Fitting an antibody to an anti-sigma factor antagonist

This site on an anti-sigma factor antagonist from Actinomycetota poses a problem of mixed chemistry. An acidic loop lies near basic side chains, while glutamines and a serine share the surface with hydrophobic patches. An antibody has to cover the greasy parts while compensating the polar groups for the water it displaces.

Target sequence: MPLTTTSTSTADSVVITLVGDLDAAGAPILADDVERALQRDVKRLVLDLNELNYLSSAGLRQLVYAQQKMNDDVQIVLVGANTRVAQTIRLVGFDQSVVMTDQLPE

Starting antibody variable domains: VH: QVQLVQSGAEVKKPGASVKVSCKASGYTFTSYYINWMRQAPGQGLEWMGWIRPANGETKYADKFQGRVTFTLDTSISTAYMELSRLRSDDTAVYYCARSPAPTTSFTYWGQGTLVTVSS VL: DVVMTQSPLSLPVTLGQPASISCRSSQSVQDLIGINKLHWYLQKPGQSPQLLIYKASNRASGVPDRFSGSGSGTDFTLKISRVEAEDVGVYYCMQNFQLPATFGQGTKLEIK

Backbone model:
């Protein structure tokens, strides 16, 4: 399923909603969204994964890259990852560099 | 804008407990971890653990397990560290610090709270 | 526990000269995706620690270009290309890859 994204913003956050598969084809799409968020000097990047079906190694590398491009003070929040996606993230320890949660932050 | 303001210095006798507060402002309190460190006079820094304000989850360094308790009052954006059965070698400056995630750096620190334990 | 060993523990430096601080860990602090969970802090006299370098080589916001970090796995270095008077204080490396998070002993930088 091709990745589609939508973005919304608040005063200090950007929420990117991911629908479909985050794989090699989807990684550039997320990269563009992250670049736009970086230009806004956000304090928090929220990735809504409730509709994300699949995360490949290429997709995971893009999530890592997004975290690394931001100042360490910028928080990345992954919301609603399904069991398989969450296991992939935890297997490599990336869950220790981000916040994983079931509910969108306020 | 982000600020962590700790409670004032305390003098305690051995065997007592102390509770240090860390009031956060300038951000959504429940979104970030609070880490606790201490530094004995003339010594290095020592990590005591963290608390996740979103759900109350805690992790304590084994050295402090059983003597330290981290708590919250989210209505006033405040974290607490309570250390019990105090000994003279618990004399230290205690710090709170915010981190975005468990293995990220500590980007904002409180000003420190001196706790002196003496007979 | 991961033991963090700093060298030197005392570092007198002439203003304008370079300084270098070594930090070694007893185990690798690099995770499975290649991220080094090694951070550097400066504690100026009478102040709380402040973040200088995160994840081995990234300067924190507001930290001058004269500070740089390098290294991987178990061997890390903090360098100051030209020491200024405001750089006086104690430098700590810290790992938080394996719990408990642990700090080096500190390196006291002084102007001679």
């Amino acid at each position: 399923m091709p990745l589609t994204t939508t973005s919304t913003s608040t005063a200090d956050s950007v929420v990117i909603t991911l629908v479909g598969d985050l794989d090699a084809a989807g990684a550039p799409i997320l990269a563009d969204d992250v670049e736009r968020a970086l230009q806004r000097d956000v304090k928090r990047l929220v990735l809504d994964l409730n509709e994300l079906n699949y995360l490949s190694s290429a997709g995971l590398r893009q999530l890592v890259y997004a975290q690394q491009k931001m100042n360490d003070d910028v928080q990345i929040v992954l919301v609603g990852a399904n069991t398989r996606v969450a296991q992939t993230i935890r297997l490599v320890g990336f869950d220790q560099s981000v916040v994983m949660t079931d509910q969108l932050p306020e | 804008q982000v600020q962590l303001v700790q409670s004032g210095a305390e003098v305690k006798k051995p065997g007592a407990s102390v509770k240090v507060s860390c009031k956060a402002s300038g951000y959504t309190f429940t979104s970030y971890y609070i880490n606790w460190m201490r530094q004995a006079p003339g010594q290095g820094l020592e990590w005591m653990g963290w608390i996740r304000p979103a759900n109350g989850e805690t992790k304590y360094a084994d050295k402090f397990q059983g003597r330290v308790t981290f708590t919250l009052d989210t209505s006033i954006s405040t974290a607490y560290m309570e250390l019990s059965r105090l000994r003279s070698d618990d004399t230290a400056v205690y710090y709170c610090a915010r981190s975005p995630a468990p293995t990220t750096s500590f980007t904002y620190w409180g000003q420190g709270t001196l706790v002196t334990v003496s007979s | 526990d991961v033991v963090m060993t700093q060298s030197p523990l005392s570092l007198p430096v002439t203003l304008g000269q370079p300084a270098s601080i070594s930090c070694r860990s007893s185990q690798s602090v690099q995770d499975l995706i290649g991220i080094n969970k090694l951070h550097w802090y400066l504690q100026k006299p009478g102040q709380s620690p402040q973040l200088l370098i995160y994840k081995a080589s990234n300067r924190a916001s507001g930290v001058p270009d004269r500070f740089s970090g390098s290294g991987s796995g178990t061997d890390f270095t903090l360098k100051i290309s030209r020491v200024e008077a405001e750089d006086v204080g104690v430098y700590y490396c810290m790992q938080n890859f394996q719990l408990p998070a642990t700090f080096g002993q500190g390196t006291k930088l002084e102007i001679k």

Every structure here is predicted, and every verdict on binding is computed from those models rather than measured. Residues are numbered sequentially along each chain, not by an antibody scheme. Each variant is made from, and compared with, the best design so far, called the reference.

1. It seems that heavy-chain A101F, placed in the starting design, is strongly unfavorable to predicted binding. Ala101, in the CDR-H3 loop, rests against the target's Ser97 and Val98. With phenylalanine, the complex can no longer be modeled reliably, possibly because the ring needs far more room than a methyl group.

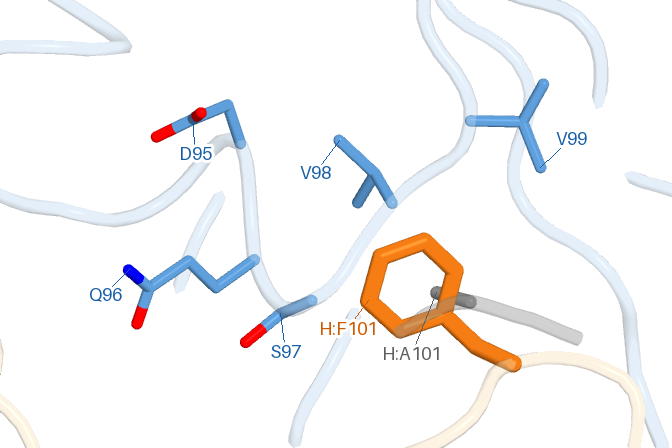
Heavy-chain A101F near target Ser97 and Val98, with the old side chain in gray, the new one in orange and target residues in blue. In every panel, a dashed line is a polar contact in that particular model; the discussion ignores those that don't recur across predictions.

2. Heavy-chain P102S with light-chain K55H: a much worse predicted binder. Pro102 lies against target Gln96, while Lys55 hydrogen-bonds to target Gln67 and forms a salt bridge with target Asp72. The variant has no dependable placement. Serine may loosen the loop and mostly neutral histidine may forfeit the charge pairing, but the effects cannot be separated.

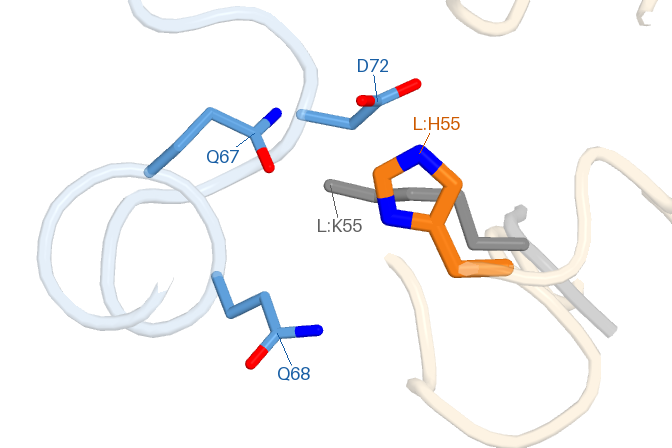
Light-chain K55H beside target Gln67, Gln68 and Asp72.

3. The modeled complex suggests that heavy-chain Y32R, versus the reference, tightens binding. In CDR-H1, Tyr32 touches target Gln75 and hydrogen-bonds to the backbone of target Lys43. Arginine keeps these contacts and adds hydrogen bonds to Gln75 and the target's Asp73 backbone. That network apparently outweighs the like charge of nearby target Arg44, which also loses its hydrogen bond to heavy-chain Ser31. This variant becomes the reference.

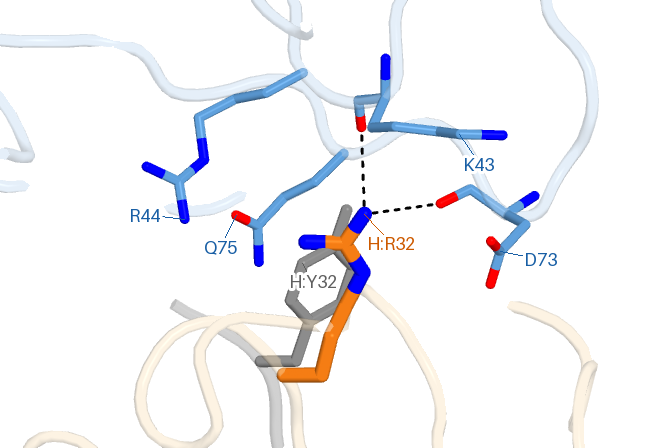
Heavy-chain Y32R among target Lys43, Arg44, Asp73 and Gln75.

4. If we introduce light-chain S61G, we can expect steady binding. Ser61, in CDR-L2, only grazes target Asn71, and glycine does the same, so the hydroxyl probably contributes little. The reference keeps serine.

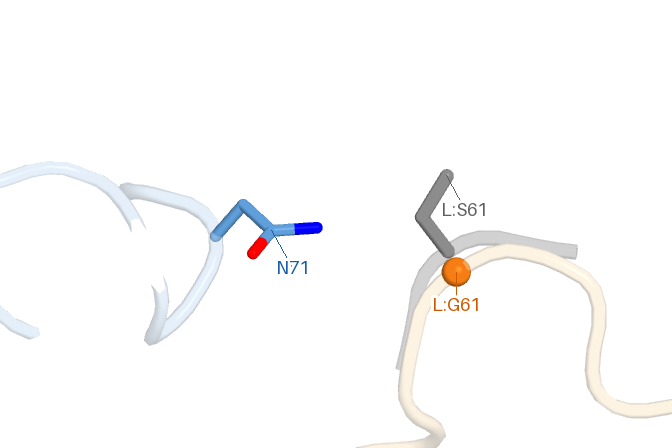
Light-chain S61G next to target Asn71.

5. It seems that heavy-chain P100A and light-chain I33L, placed together in the reference, are favorable to predicted binding. Like proline, Ala100 sits against target Asp73 and Gln75, with a backbone hydrogen bond to the latter. Like isoleucine, Leu33 in CDR-L1 covers target Val64, Val92 and Phe94, while light-chain Ile35 loses touch with Val64. These contacts do not explain the gain, and neither substitution can be credited alone. Both are carried forward.

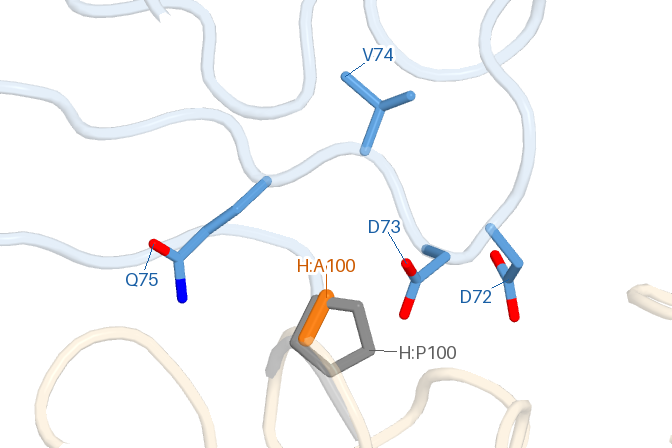
Heavy-chain P100A along target Asp72 to Gln75.

6. Heavy-chain P102N with light-chain S61Y: a far worse binder in the prediction. Pro102 leans on target Gln96 and Ser61 skims target Asn71, but the variant's model is too uncertain to assign new contacts. Losing proline's rigidity and adding a bulky ring at the rim are both possible causes.

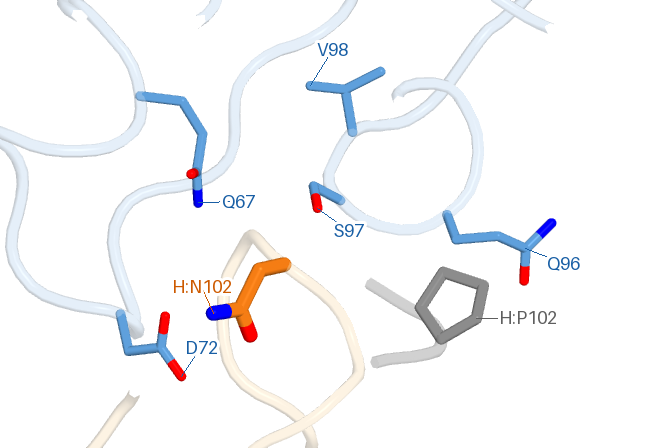
Heavy-chain P102N, laid onto the reference's pose, near target Gln96, Ser97 and Val98.

7. The modeled complex suggests that heavy-chain S105K greatly loosens binding. Ser105, in CDR-H3, hydrogen-bonds to target Asp72 through both backbone and side chain. Lysine offers a complementary charge, yet yields no trustworthy arrangement of the complex. Its long side chain probably cannot fit where the short hydroxyl does.

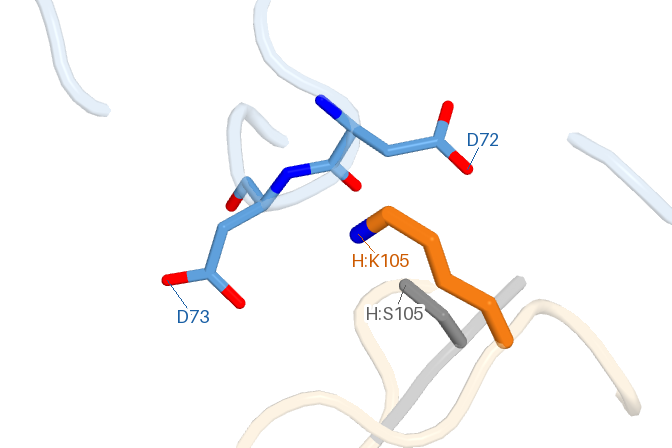
Heavy-chain S105K beside target Asp72 and Asp73.

8. If we introduce heavy-chain R32A, we see looser predicted binding. Arginine's hydrogen bonds to target Lys43, Asp73 and Gln75 disappear, and alanine hardly reaches Gln75. Asp73 also loses its salt bridge to heavy-chain Arg98 and its hydrogen bond to heavy-chain Thr107. Its new hydrogen bonds with Arg98 and heavy-chain Tyr108 apparently fail to compensate.

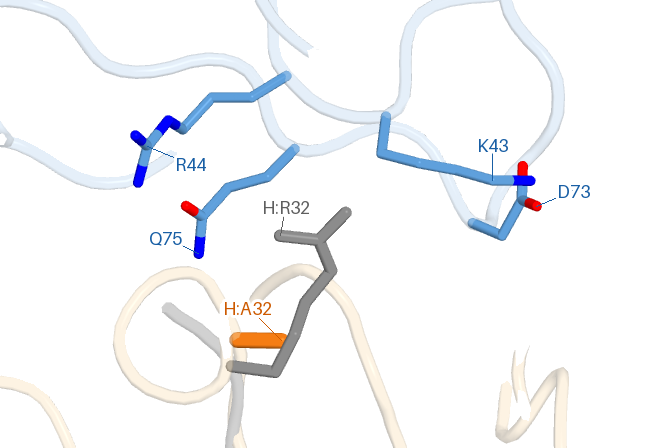
Heavy-chain R32A with target Lys43, Arg44, Asp73 and Gln75.

9. It seems that heavy-chain P102D with light-chain K55Q is highly unfavorable to computed binding. The pair replaces the proline that meets target Gln96 and the lysine that engages target Gln67 and Asp72, and no convincing bound model emerges. Adding a negative charge and removing a positive one near an acidic loop could be costly, though neither change is isolated.

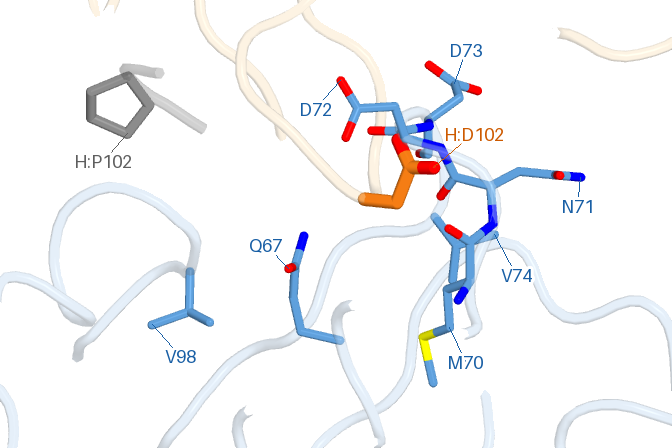
Heavy-chain P102D, laid onto the reference's pose, near target Gln67, Asp72 and Asp73.

10. Heavy-chain T104E: a worse predicted binder. Thr104, in CDR-H3, rests on target Asp72, whereas glutamate hydrogen-bonds to target Gln67 instead. Heavy-chain Ala100 and Thr107 lose contact with target Asp73, although some packing is gained elsewhere, including light-chain Leu33 against target Leu60. Repulsion between the new carboxylate and the target's aspartates plausibly shifts the interface.

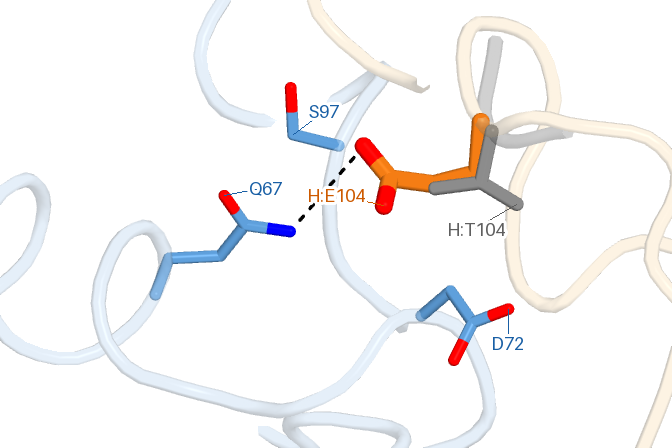
Heavy-chain T104E among target Gln67, Asp72 and Ser97.

11. The modeled complex suggests that heavy-chain R52F, versus the reference, tightens binding. Arg52, in CDR-H2, only brushes target Val99 and Met100, while phenylalanine settles against Val99. A nonpolar ring likely suits this strand valine better than a charged group that is costly to pull out of water. Phe52 joins the reference.

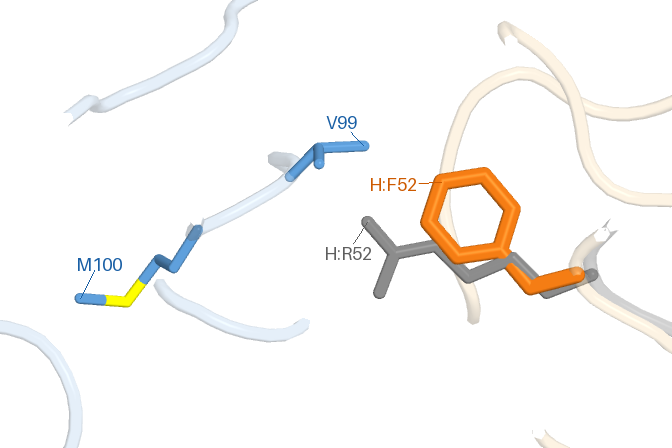
Heavy-chain R52F beside target Val99 and Met100.

12. If we introduce heavy-chain T104K, predicted binding holds steady. Lysine keeps threonine's contact with target Asp72, lies along target Gln67 and hydrogen-bonds to the target's Val74 backbone. The cost of ordering a flexible side chain may cancel these additions. Positive charge seems better tolerated here than negative, but the reference retains threonine.

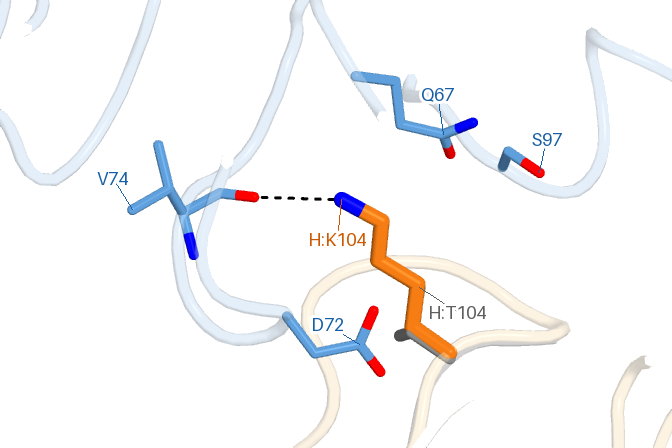
Heavy-chain T104K with target Gln67, Asp72 and Val74.

13. It seems that heavy-chain Y108F, placed in the reference, is inconsequential for modeled binding. Either ring, at the end of CDR-H3, lies against target Asp73, which suggests the hydroxyl is dispensable. Tyrosine stays.

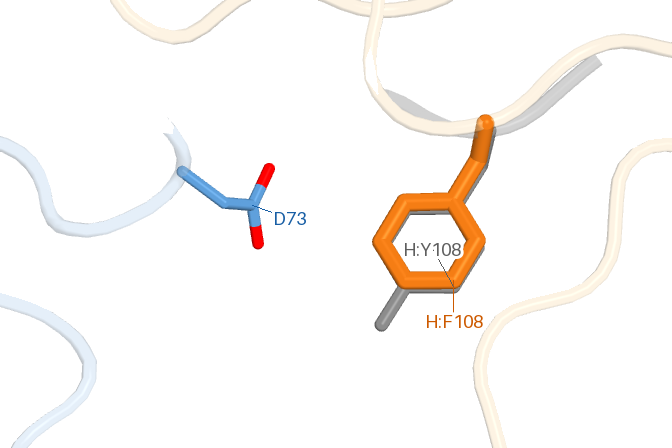
Heavy-chain Y108F next to target Asp73.

14. Heavy-chain R32Y: a worse binder by prediction. Tyrosine still touches target Gln75 and hydrogen-bonds to the target's Asp73 backbone, but lacks arginine's hydrogen bonds to Gln75 and target Lys43. Heavy-chain Ser31 regains its bond to target Arg44, apparently without making up the difference. A lone hydroxyl probably cannot bridge these partners as a guanidinium group can.

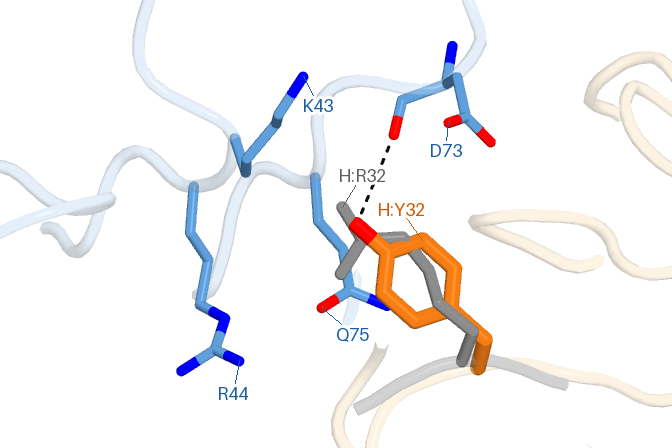
Heavy-chain R32Y among target Lys43, Arg44, Asp73 and Gln75.

15. The modeled complex suggests that heavy-chain T107Y does not appreciably change binding. Thr107, in CDR-H3, touches and hydrogen-bonds to target Asp73. Tyrosine gives up that bond but spreads across target Asn71, Asp72 and Asp73, in what looks like an even trade. It is not carried forward.

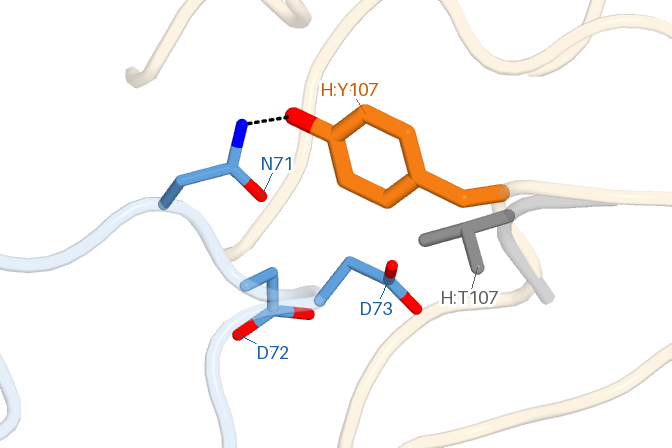
Heavy-chain T107Y along target Asn71, Asp72 and Asp73.

16. If we introduce light-chain K37D, we can expect much looser binding. Lys37, in CDR-L1, hydrogen-bonds to target Ser97, whereas aspartate finds no lasting partner on the target. Heavy-chain Thr103 picks up Ser97, but light-chain Lys55 loses its bond to target Gln67 and heavy-chain Tyr108 leaves target Asp73. The charge reversal may disturb the interface well beyond its own position.

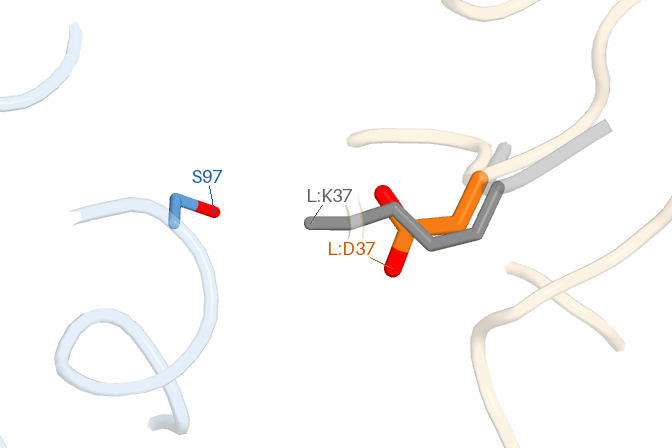
Light-chain K37D near target Ser97.

17. It seems that light-chain K37F is unfavorable to predicted binding. Phenylalanine scarcely meets target Ser97 and cannot donate lysine's hydrogen bond. Heavy-chain Thr103 again bonds to Ser97, while light-chain Leu33 loses contact with target Phe94. The penalty is smaller than with aspartate, suggesting that losing lysine hurts and a negative charge hurts further.

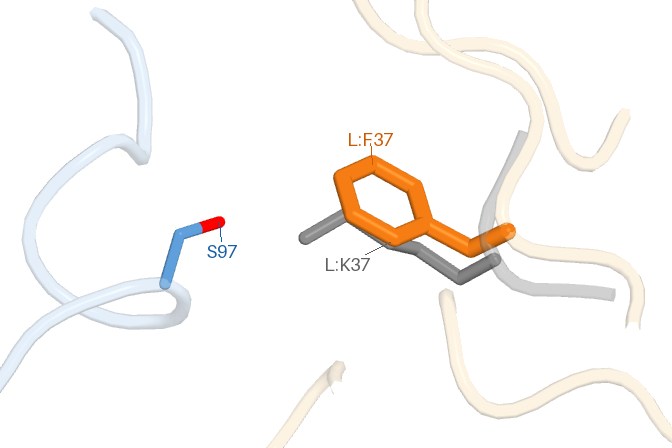
Light-chain K37F near target Ser97.

18. Heavy-chain R32Y with light-chain L33I: a worse predicted binder. Tyrosine again drops the hydrogen bonds to target Lys43 and Gln75 as heavy-chain Ser31 recovers its bond to target Arg44. Isoleucine covers target Val64, Val92 and Phe94 just as leucine does. R32Y alone fares similarly in variant 14, so it could account for the loss, leaving the role of L33I unclear.

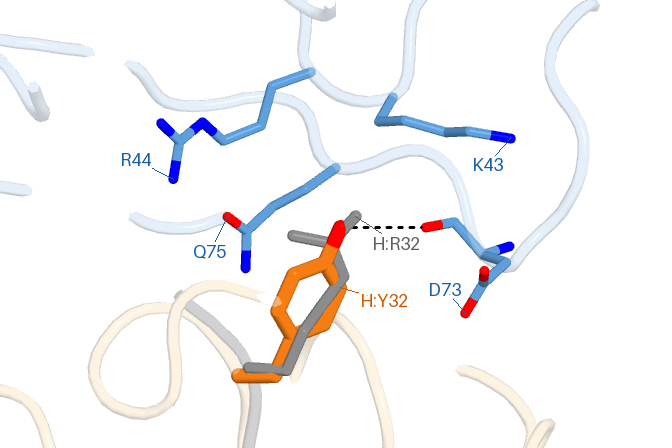
Heavy-chain R32Y beside target Lys43, Arg44, Asp73 and Gln75.

The best design overall is variant 11, which carries heavy-chain Y32R, R52F and P100A together with light-chain I33L. It is predicted to bind far better than the starting antibody, and its interface is modeled with confidence.

Final sequence: VH: QVQLVQSGAEVKKPGASVKVSCKASGYTFTSRYINWMRQAPGQGLEWMGWIFPANGETKYADKFQGRVTFTLDTSISTAYMELSRLRSDDTAVYYCARSAAPTTSFTYWGQGTLVTVSS VL: DVVMTQSPLSLPVTLGQPASISCRSSQSVQDLLGINKLHWYLQKPGQSPQLLIYKASNRASGVPDRFSGSGSGTDFTLKISRVEAEDVGVYYCMQNFQLPATFGQGTKLEIK

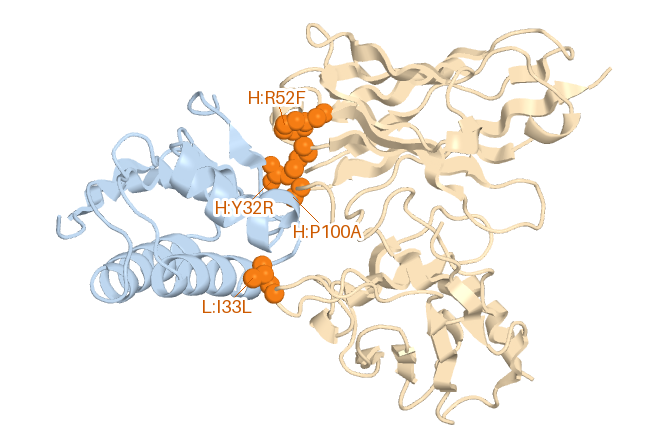
The whole final complex, with the target in pale blue, the antibody in pale orange and side chains that differ from the start as orange spheres.

What does this target want from a binder? Around its acidic loop, at Asp72 and Asp73, the predictions favor well-placed hydrogen-bond donors and positive charges. Heavy-chain Arg98 and light-chain Lys55 supply salt bridges, and heavy-chain Ser105 offers a short polar side chain. At heavy-chain position 32, arginine links the target's Lys43, Asp73 and Gln75 and outranks both tyrosine and alanine.

Along target Gln96 to Val98, the models favor a small heavy-chain Ala101, followed by Pro102 and the backbone-bonding Thr103, with light-chain Lys37 donating to target Ser97. The hydrophobic patches call for nonpolar partners: heavy-chain Phe52 on target Val99, and an aliphatic residue such as light-chain Leu33 over target Val64, Val92 and Phe94.

The predictions tolerate light-chain S61G and heavy-chain T104K, T107Y and Y108F without rewarding them. They argue against a bulky ring at heavy-chain 101, lysine at heavy-chain 105, an acid at heavy-chain 104, and an acid or aromatic at light-chain 37. Keeping heavy-chain Pro102 and light-chain Lys55 also looks prudent, although that evidence comes only from paired substitutions.